# Mutations in a minibinder against a basic leucine zipper protein

The target is a basic leucine zipper domain-containing protein from Pancrustacea.

Target sequence: MYTQSQQPNKQSQPHAKIEKDSIVTQQIYAPLSPCPIPDINDDDLVSISVRDLNRTLKMRGLNREEIVRMKQRRRTLKNRGYAASCRIKRIEQKDVLESEKSHEWLELEQMHEENEQINKEIENWKKKYMALLEFAAQNDIPIPPELEIC

Starting binder: PPLSREELRRKPRTALERARVENIFLRGLDRALEERMKELKDSVVEYARRRGIDPHRLRRDLLEIQRGLPRMQRRVNRLVDEVIADIERRQ

Backbone model:
Amino acid sequence: MYTQSQQPNKQSQPHAKIEKDSIVTQQIYAPLSPCPIPDINDDDLVSISVRDLNRTLKMRGLNREEIVRMKQRRRTLKNRGYAASCRIKRIEQKDVLESEKSHEWLELEQMHEENEQINKEIENWKKKYMALLEFAAQNDIPIPPELEIC
Amino acid sequence: PPLSREELRRKPRTALERARVENIFLRGLDRALEERMKELKDSVVEYARRRGIDPHRLRRDLLEIQRGLPRMQRRVNRLVDEVIADIERRQ
């Protein structure tokens, strides 16, 4: 019914959710499928946006030392006026796609996370139901049969 | 056996379709449980009102149940407060 990115908690008051939304650019949730150690050329390296750089290098299987070296190399290339077009963005999209497949991996990861959260909410509802049944029994409050949860 | 490039390309799509179907069912179940709990809460409030149950006794008893269910404490506290407010508003 609602989109999955719609958090129902945003409707209660428009300004109250601003503090919750201060880090709400949730485009950052994009773990990618495991990859073999990637080949990255200099055009590709320079084209990656700063926001996505660490994640993309981890996606390519680089360890921490390799990531540091590639970040330094990228900074050096940019300082020299190396004019890579959107090639790194295209490689990021291409590797994610090799590239369209990885776009589906991102969506799959997001859907799994949402489903896990909904499962936790369902378990929480079941616990609340059991607590309310115990309360009703302790106070001799009858539960209408049509409200029983099977 | 190692997966071909085409099998890797298709595997996330099939899994995504299954996750989407699961998502639809989970959203429906979550909403149904939420609606049922609202109805149950309303039934408890109405019954307590009819019986003239002391709001302070009701609050105390609900808080004792809460001790074993920490994840539910805020919701139970809200239920108790709503029951007491309804009783006081009507009486």
């Amino acid at each position: 019914m609602y989109t999955q990115s719609q958090q129902p908690n945003k409707q209660s008051q428009p300004h109250a959710k601003i503090e919750k939304d201060s880090i709400v650019t949730q485009q950052i949730y994009a773990p990618l499928s495991p990859c073999p150690i990637p080949d990255i050329n200099d055009d590709d390296l320079v084209s990656i946006s700063v926001r996505d750089l660490n994640r993309t290098l981890k996606m390519r299987g680089l360890n921490r030392e390799e990531i540091v070296r590639m970040k330094q190399r990228r900074r050096t290339l940019k300082n020299r006026g190396y004019a890579a077009s959107c090639r790194i963005k295209r490689i990021e999209q291409k590797d994610v796609l090799e590239s369209e497949k990885s776009h589906e991996w991102l969506e799959l990861e997001q859907m799994h996370e949402e489903n896990e959260q909904i499962n936790k909410e369902i378990e929480n509802w079941k616990k609340k139901y059991m607590a309310l049944l115990e309360f009703a029994a302790q106070n001799d409050i009858p539960i209408p049969p049509e409200l029983e949860i099977c | 056996p190692p997966l071909s490039r085409e099998e890797l390309r298709r595997k996330p799509r099939t899994a995504l379709e299954r996750a989407r179907v699961e998502n639809i069912f989970l959203r429906g179940l979550d909403r149904a449980l939420e609606e049922r709990m609202k109805e149950l809460k309303d039934s408890v409030v109405e019954y307590a009102r009819r019986r003239g149950i002391d709001p302070h006794r009701l609050r105390r008893d609900l808080l004792e149940i809460q001790r074993g269910l920490p994840r539910m404490q805020r919701r139970v506290n809200r239920l108790v407060d709503e029951v007491i407010a309804d009783i006081e508003r009507r009486q």

All structures and outcomes here are computational predictions, and none has been confirmed by experiment.

## N23->R

Suppose N23->R were introduced into the starting binder. What would happen to its predicted binding?

It would probably weaken. In binder helix 2, N23 rests against target M111 and hydrogen-bonds to target N115. Arginine keeps the M111 contact but trades the hydrogen bond for a salt bridge to target E114. Although binder E22 now bonds to N115, the short amide seems to suit this site better. The starting binder remains the parent sequence, the best design so far.

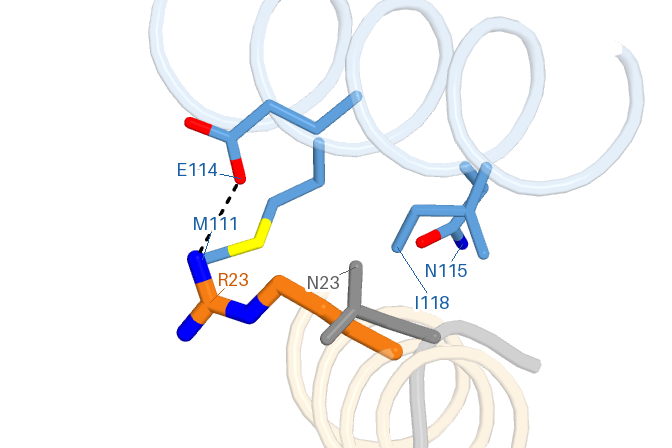
N23->R, with the old side chain gray, the new one orange, and target M111, E114, N115 and I118 blue. Here and below, any dashes link polar atoms that lie close in one sampled model; the text goes by what most predictions agree on, which may be fewer bonds.

## L29->E

In the computational model, does L29->E tighten or loosen the complex with the target?

It tightens the modelled complex greatly. Both side chains lie against target I122, but further along helix 2, binder L33 gains contact with target K126, and binder R36 gains hydrogen bonds to the target backbone at E146 and I149. An acid near the positive K126 may help seat the helix. E29 joins the parent sequence.

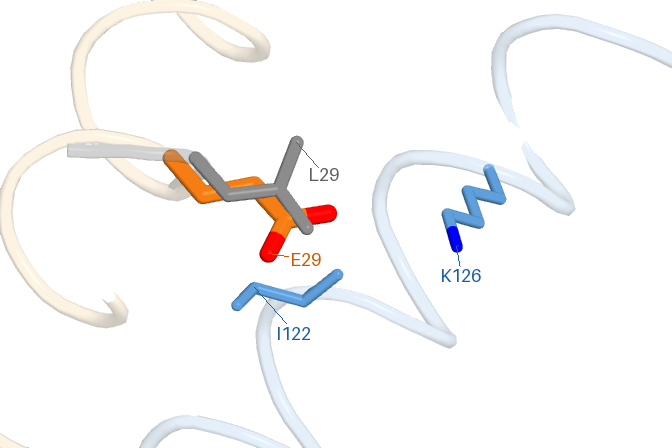
L29->E beside target I122 and K126.

## L62->Y

Is the L62->Y variant predicted to be a better binder than the parent sequence?

No, it is predicted to be comparable. Either residue in helix 3 meets target F135, while binder V44 loses its contact with that ring. The larger aromatic side chain apparently offers no net benefit, and L62 stays.

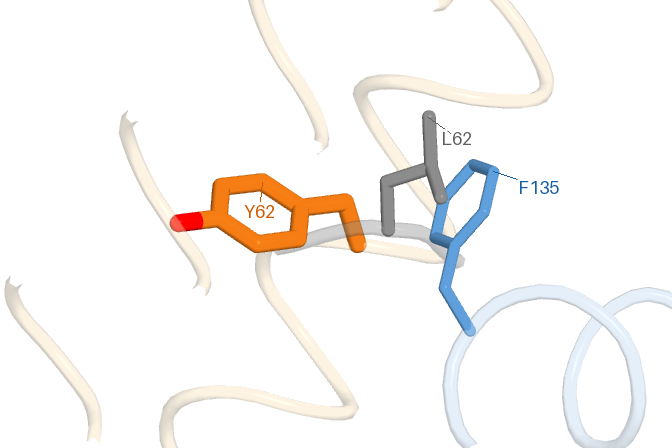
L62->Y near target F135, with the old binder laid onto the new pose.

## R36->E

Is R36->E expected to make this a weaker binder of the target?

Yes, it is predicted to be far weaker. R36, in helix 2, lies against target Y129 and L147 and hydrogen-bonds to the backbone of E146 and I149. Glutamate cannot donate hydrogen bonds to backbone carbonyls and only grazes Y129 and L147. The binder shifts, and its V44 leaves target L132 and F135. R36, which appears to anchor the target's tail, is retained.

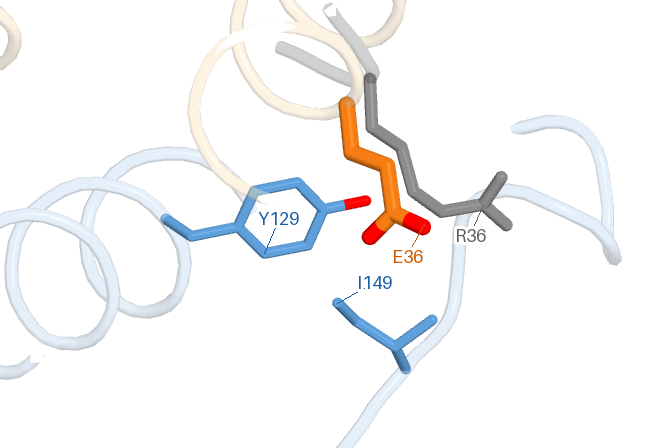
R36->E near target Y129 and I149, with the old binder overlaid on the new pose.

## D30->L

Suppose D30->L were introduced. What would happen to predicted binding?

Probably little would change. D30, in helix 2, hydrogen-bonds to target W125 but sits near the like charge of target E121. Leucine touches both and keeps the contacts with target I118 and I122. Relief from repulsion may offset the lost hydrogen bond. The parent sequence keeps D30.

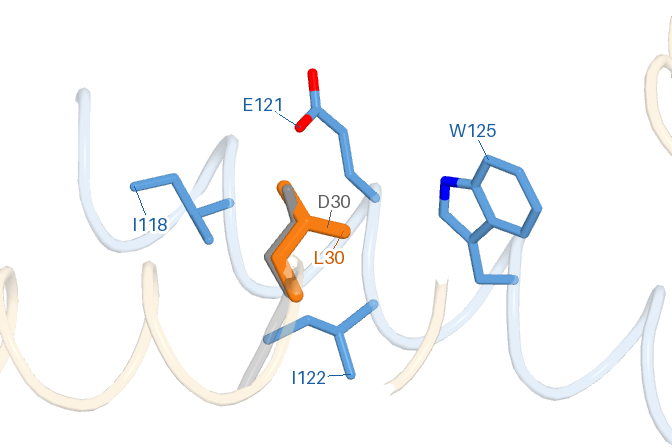
D30->L among target I118, E121, I122 and W125.

## N23->L + L79->I

In the model, does N23->L + L79->I tighten or loosen the complex?

It loosens the modelled complex severely. Leucine at binder position 23 still meets target M111 but cannot hydrogen-bond to N115. In helix 4, isoleucine loses the contact L79 makes with target K128, and the binder shifts. The lost hydrogen bond echoes N23->R, though neither mutation can be blamed alone. Both are dropped.

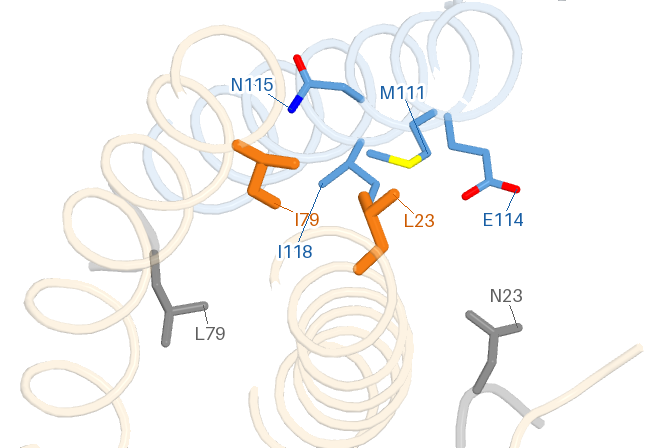
N23->L + L79->I with target M111, E114, N115 and I118, the old binder overlaid on the new pose.

## N23->S + L33->N

Is the N23->S + L33->N variant predicted to be the better binder here?

No, it is predicted to be far worse. Serine loses the hold of N23 on target M111 and N115, and asparagine loses that of L33 on target I122, W125 and K126. The binder adopts a different pose. Removing polar and hydrophobic supports from helix 2 together plausibly unseats it, though their shares are unknown. Neither mutation is kept.

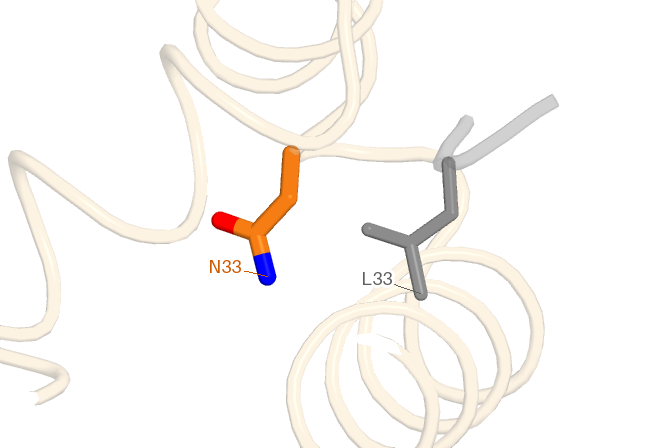
L33->N, with the old binder laid onto the new pose and no target residue near enough to draw.

## R9->A + L16->V

Does R9->A + L16->V weaken predicted binding?

Yes, it does. R9, in helix 1, only brushes target L97 and K101, and alanine makes no lasting contact. In helix 2, V16 still touches target E107 and L108. Contacts disappear elsewhere, including binder P12 with target W105. Valine's shorter reach and lower helix propensity could matter, but the pair does not isolate it. The parent sequence stands.

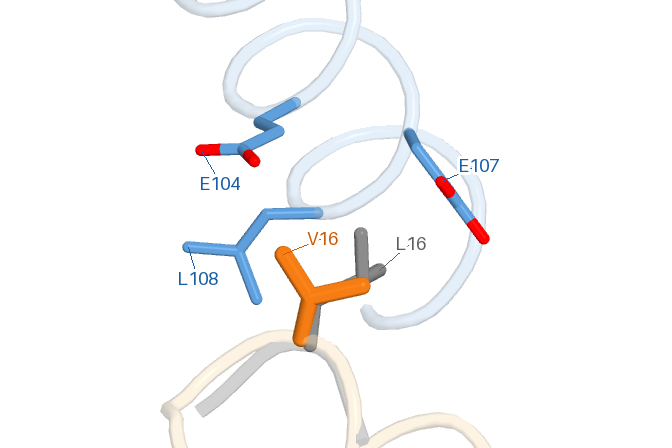
L16->V beside target E104, E107 and L108.

## D61->E

Suppose the binder carried D61->E. How would its predicted binding respond?

It would probably change little. D61, in helix 3, skims target Q138 and N139, whereas the longer glutamate reaches target F135. Binder I65 and L79 lose contact with target Q138 and K128, respectively, which may cancel the gain. D61 stays.

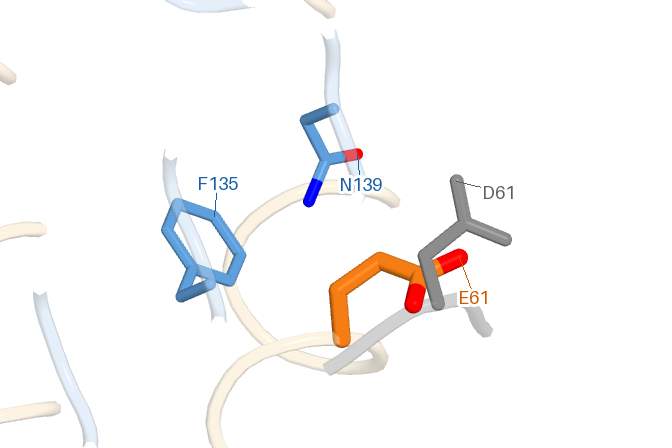
D61->E near target F135 and N139.

## R13->P + E22->A

In the model, does R13->P + E22->A tighten or loosen the complex?

Neither; the modelled complex is about as tight as before. Proline removes the salt bridge from R13 to target E104, and alanine keeps only a trace of the contact between E22 and target N115. These helix 2 interactions appear dispensable, at least in this combination. The pair is not carried forward.

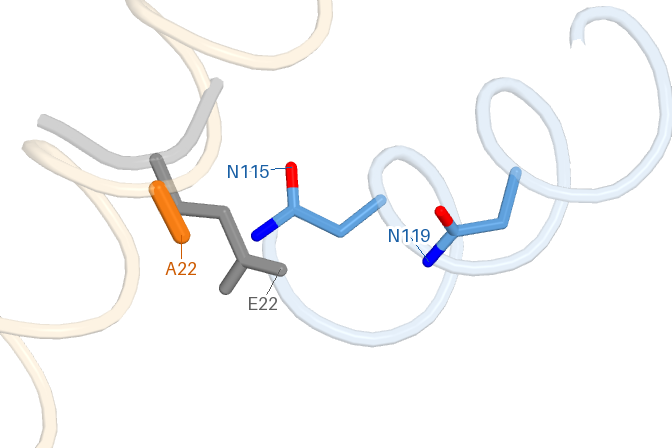
E22->A near target N115 and N119.

## I65->V

Is the I65->V variant predicted to bind better than the parent sequence?

No, the predictions are comparable. I65, in helix 3, rests on target F135 and Q138, while the smaller valine scarcely reaches Q138. That packing seems to contribute little. I65 remains.

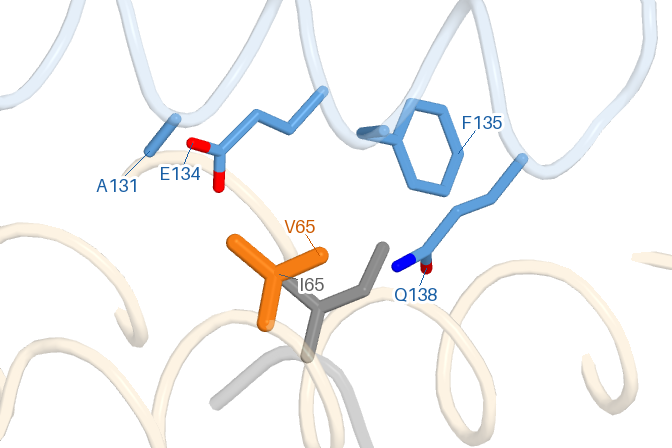
I65->V with target A131, E134, F135 and Q138.

## L16->F

Is L16->F expected to make the binder weaker?

Yes, it is predicted to be weaker. Phenylalanine adds target M111 to leucine's contacts with E107 and L108. However, binder R20 loses its salt bridge to target E107, and binder P12 leaves target W105. The bulky ring may disturb its neighbours more than its extra contact repays. L16 is retained.

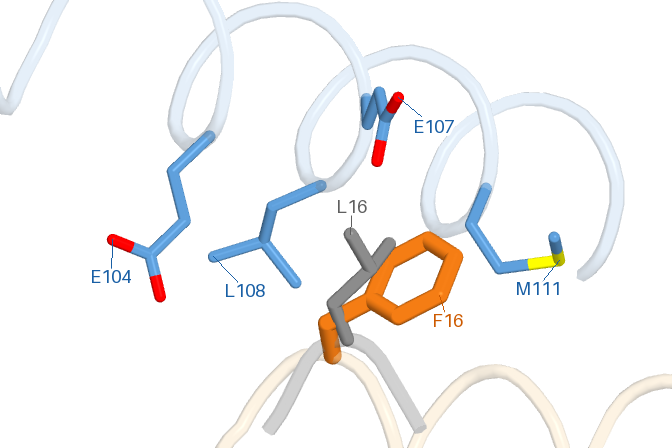
L16->F among target E104, E107, L108 and M111.

## E29->A

Suppose E29->A were introduced. What would happen to predicted binding?

It would probably weaken. Glutamate lies against target I122, which alanine hardly reaches. Since leucine reaches I122 and also fares worse than glutamate, the site seems to reward both length and negative charge, perhaps because of target K126. E29 stays.

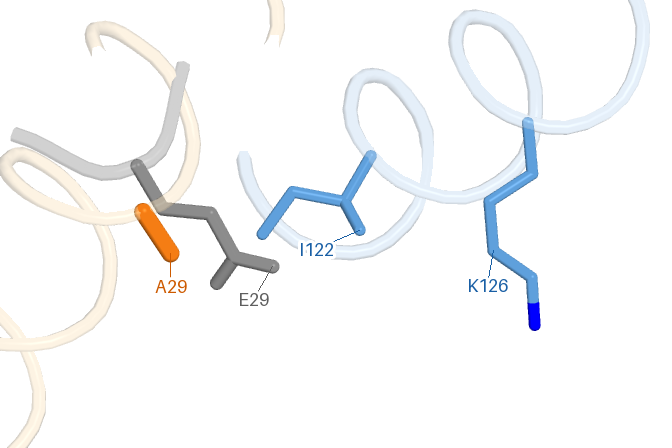
E29->A beside target I122 and K126.

## R27->T

In the model, does R27->T tighten or loosen the complex?

It loosens the modelled complex. R27 extends from helix 2 to form a salt bridge with target E114, whereas the short, neutral threonine merely brushes target I118. Losing the charge pair is a likely cause, and the parent sequence keeps R27.

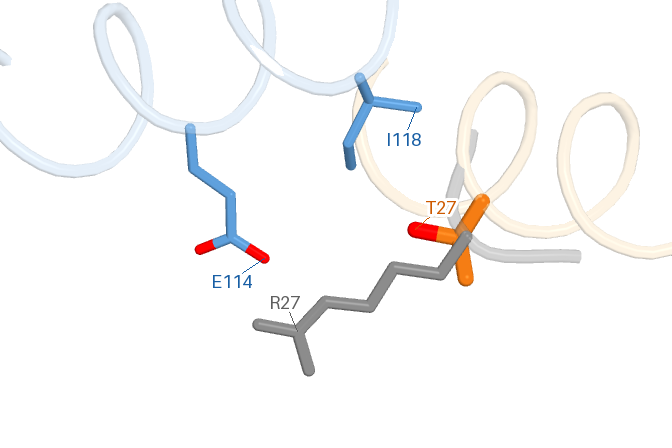
R27->T near target E114 and I118.

## K41->L + S43->Y

Is the K41->L + S43->Y variant predicted to be the better binder here?

Yes, it is predicted to be better. Both original helix 2 residues make only glancing contact. Leucine now settles on target L132, while tyrosine covers target P142, I143, P144 and L147 and hydrogen-bonds to the P142 backbone. Fuller coverage of this hydrophobic surface probably helps, though the credit cannot be divided. Both mutations enter the parent sequence.

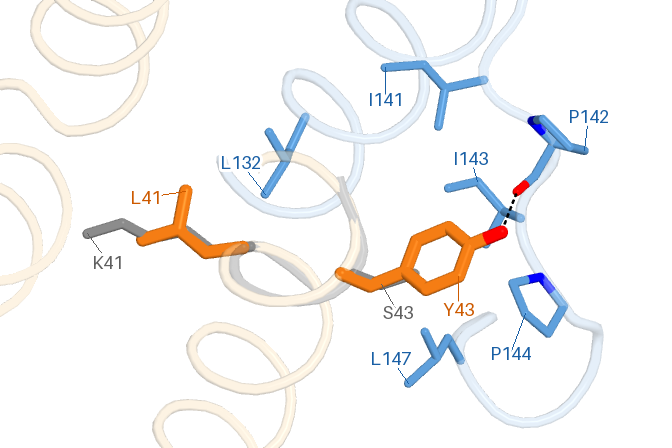
K41->L + S43->Y with target L132, I141, P142, I143, P144 and L147.

## A19->M

Is A19->M expected to make the binder weaker?

No, it is predicted to be stronger. A19, in helix 2, touches target M111 and hydrogen-bonds through its backbone to target N115. Methionine preserves both interactions and also reaches target L108 and H112, so its flexible chain may fill space that alanine leaves empty. M19 is kept.

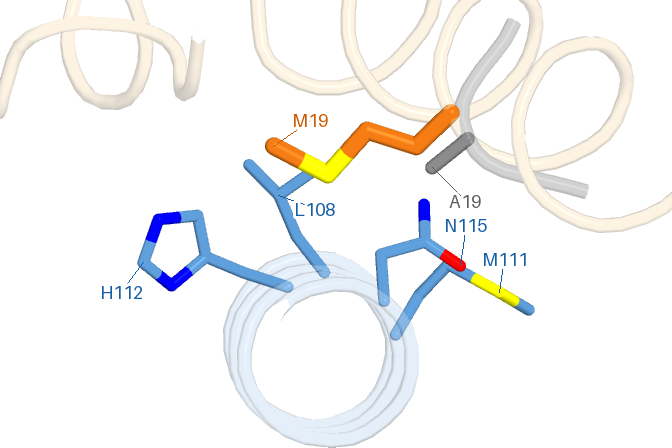
A19->M among target L108, M111, H112 and N115.

## A19->M + L29->E + K41->L + S43->Y

The best variant overall carries these four mutations and is predicted to bind far better than the starting binder.

Final sequence: PPLSREELRRKPRTALERMRVENIFLRGEDRALEERMKELLDYVVEYARRRGIDPHRLRRDLLEIQRGLPRMQRRVNRLVDEVIADIERRQ

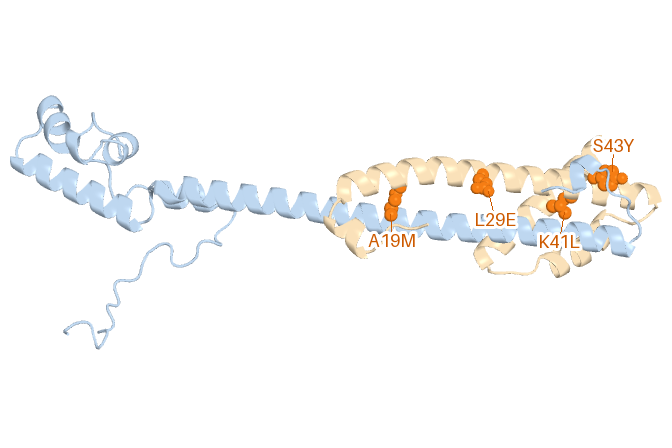
The final complex, with the target pale blue, the binder pale orange, and side chains that differ from the start as orange spheres.

The predictions favor a binder whose helix 2 runs along the target helix and meets its tail. Hydrophobic side chains suit binder positions 16 and 19, with leucine and methionine near target L108. Variants with paired mutations also support keeping L33 against target I122 and W125, and combining leucine at 41 with tyrosine at 43 to cover target L132 and the P142 loop.

The favored polar residues are binder N23 for target N115, R27 for target E114, E29 for target K126 (a salt bridge in the final model), and R36 for the backbone of the target's tail. The changes tried in helix 3 make little difference. The predictions argue against an acid at 36, an aromatic ring at 16, short side chains at 27 or 29, leucine at 29, and replacements at 23 that give up its hydrogen bond.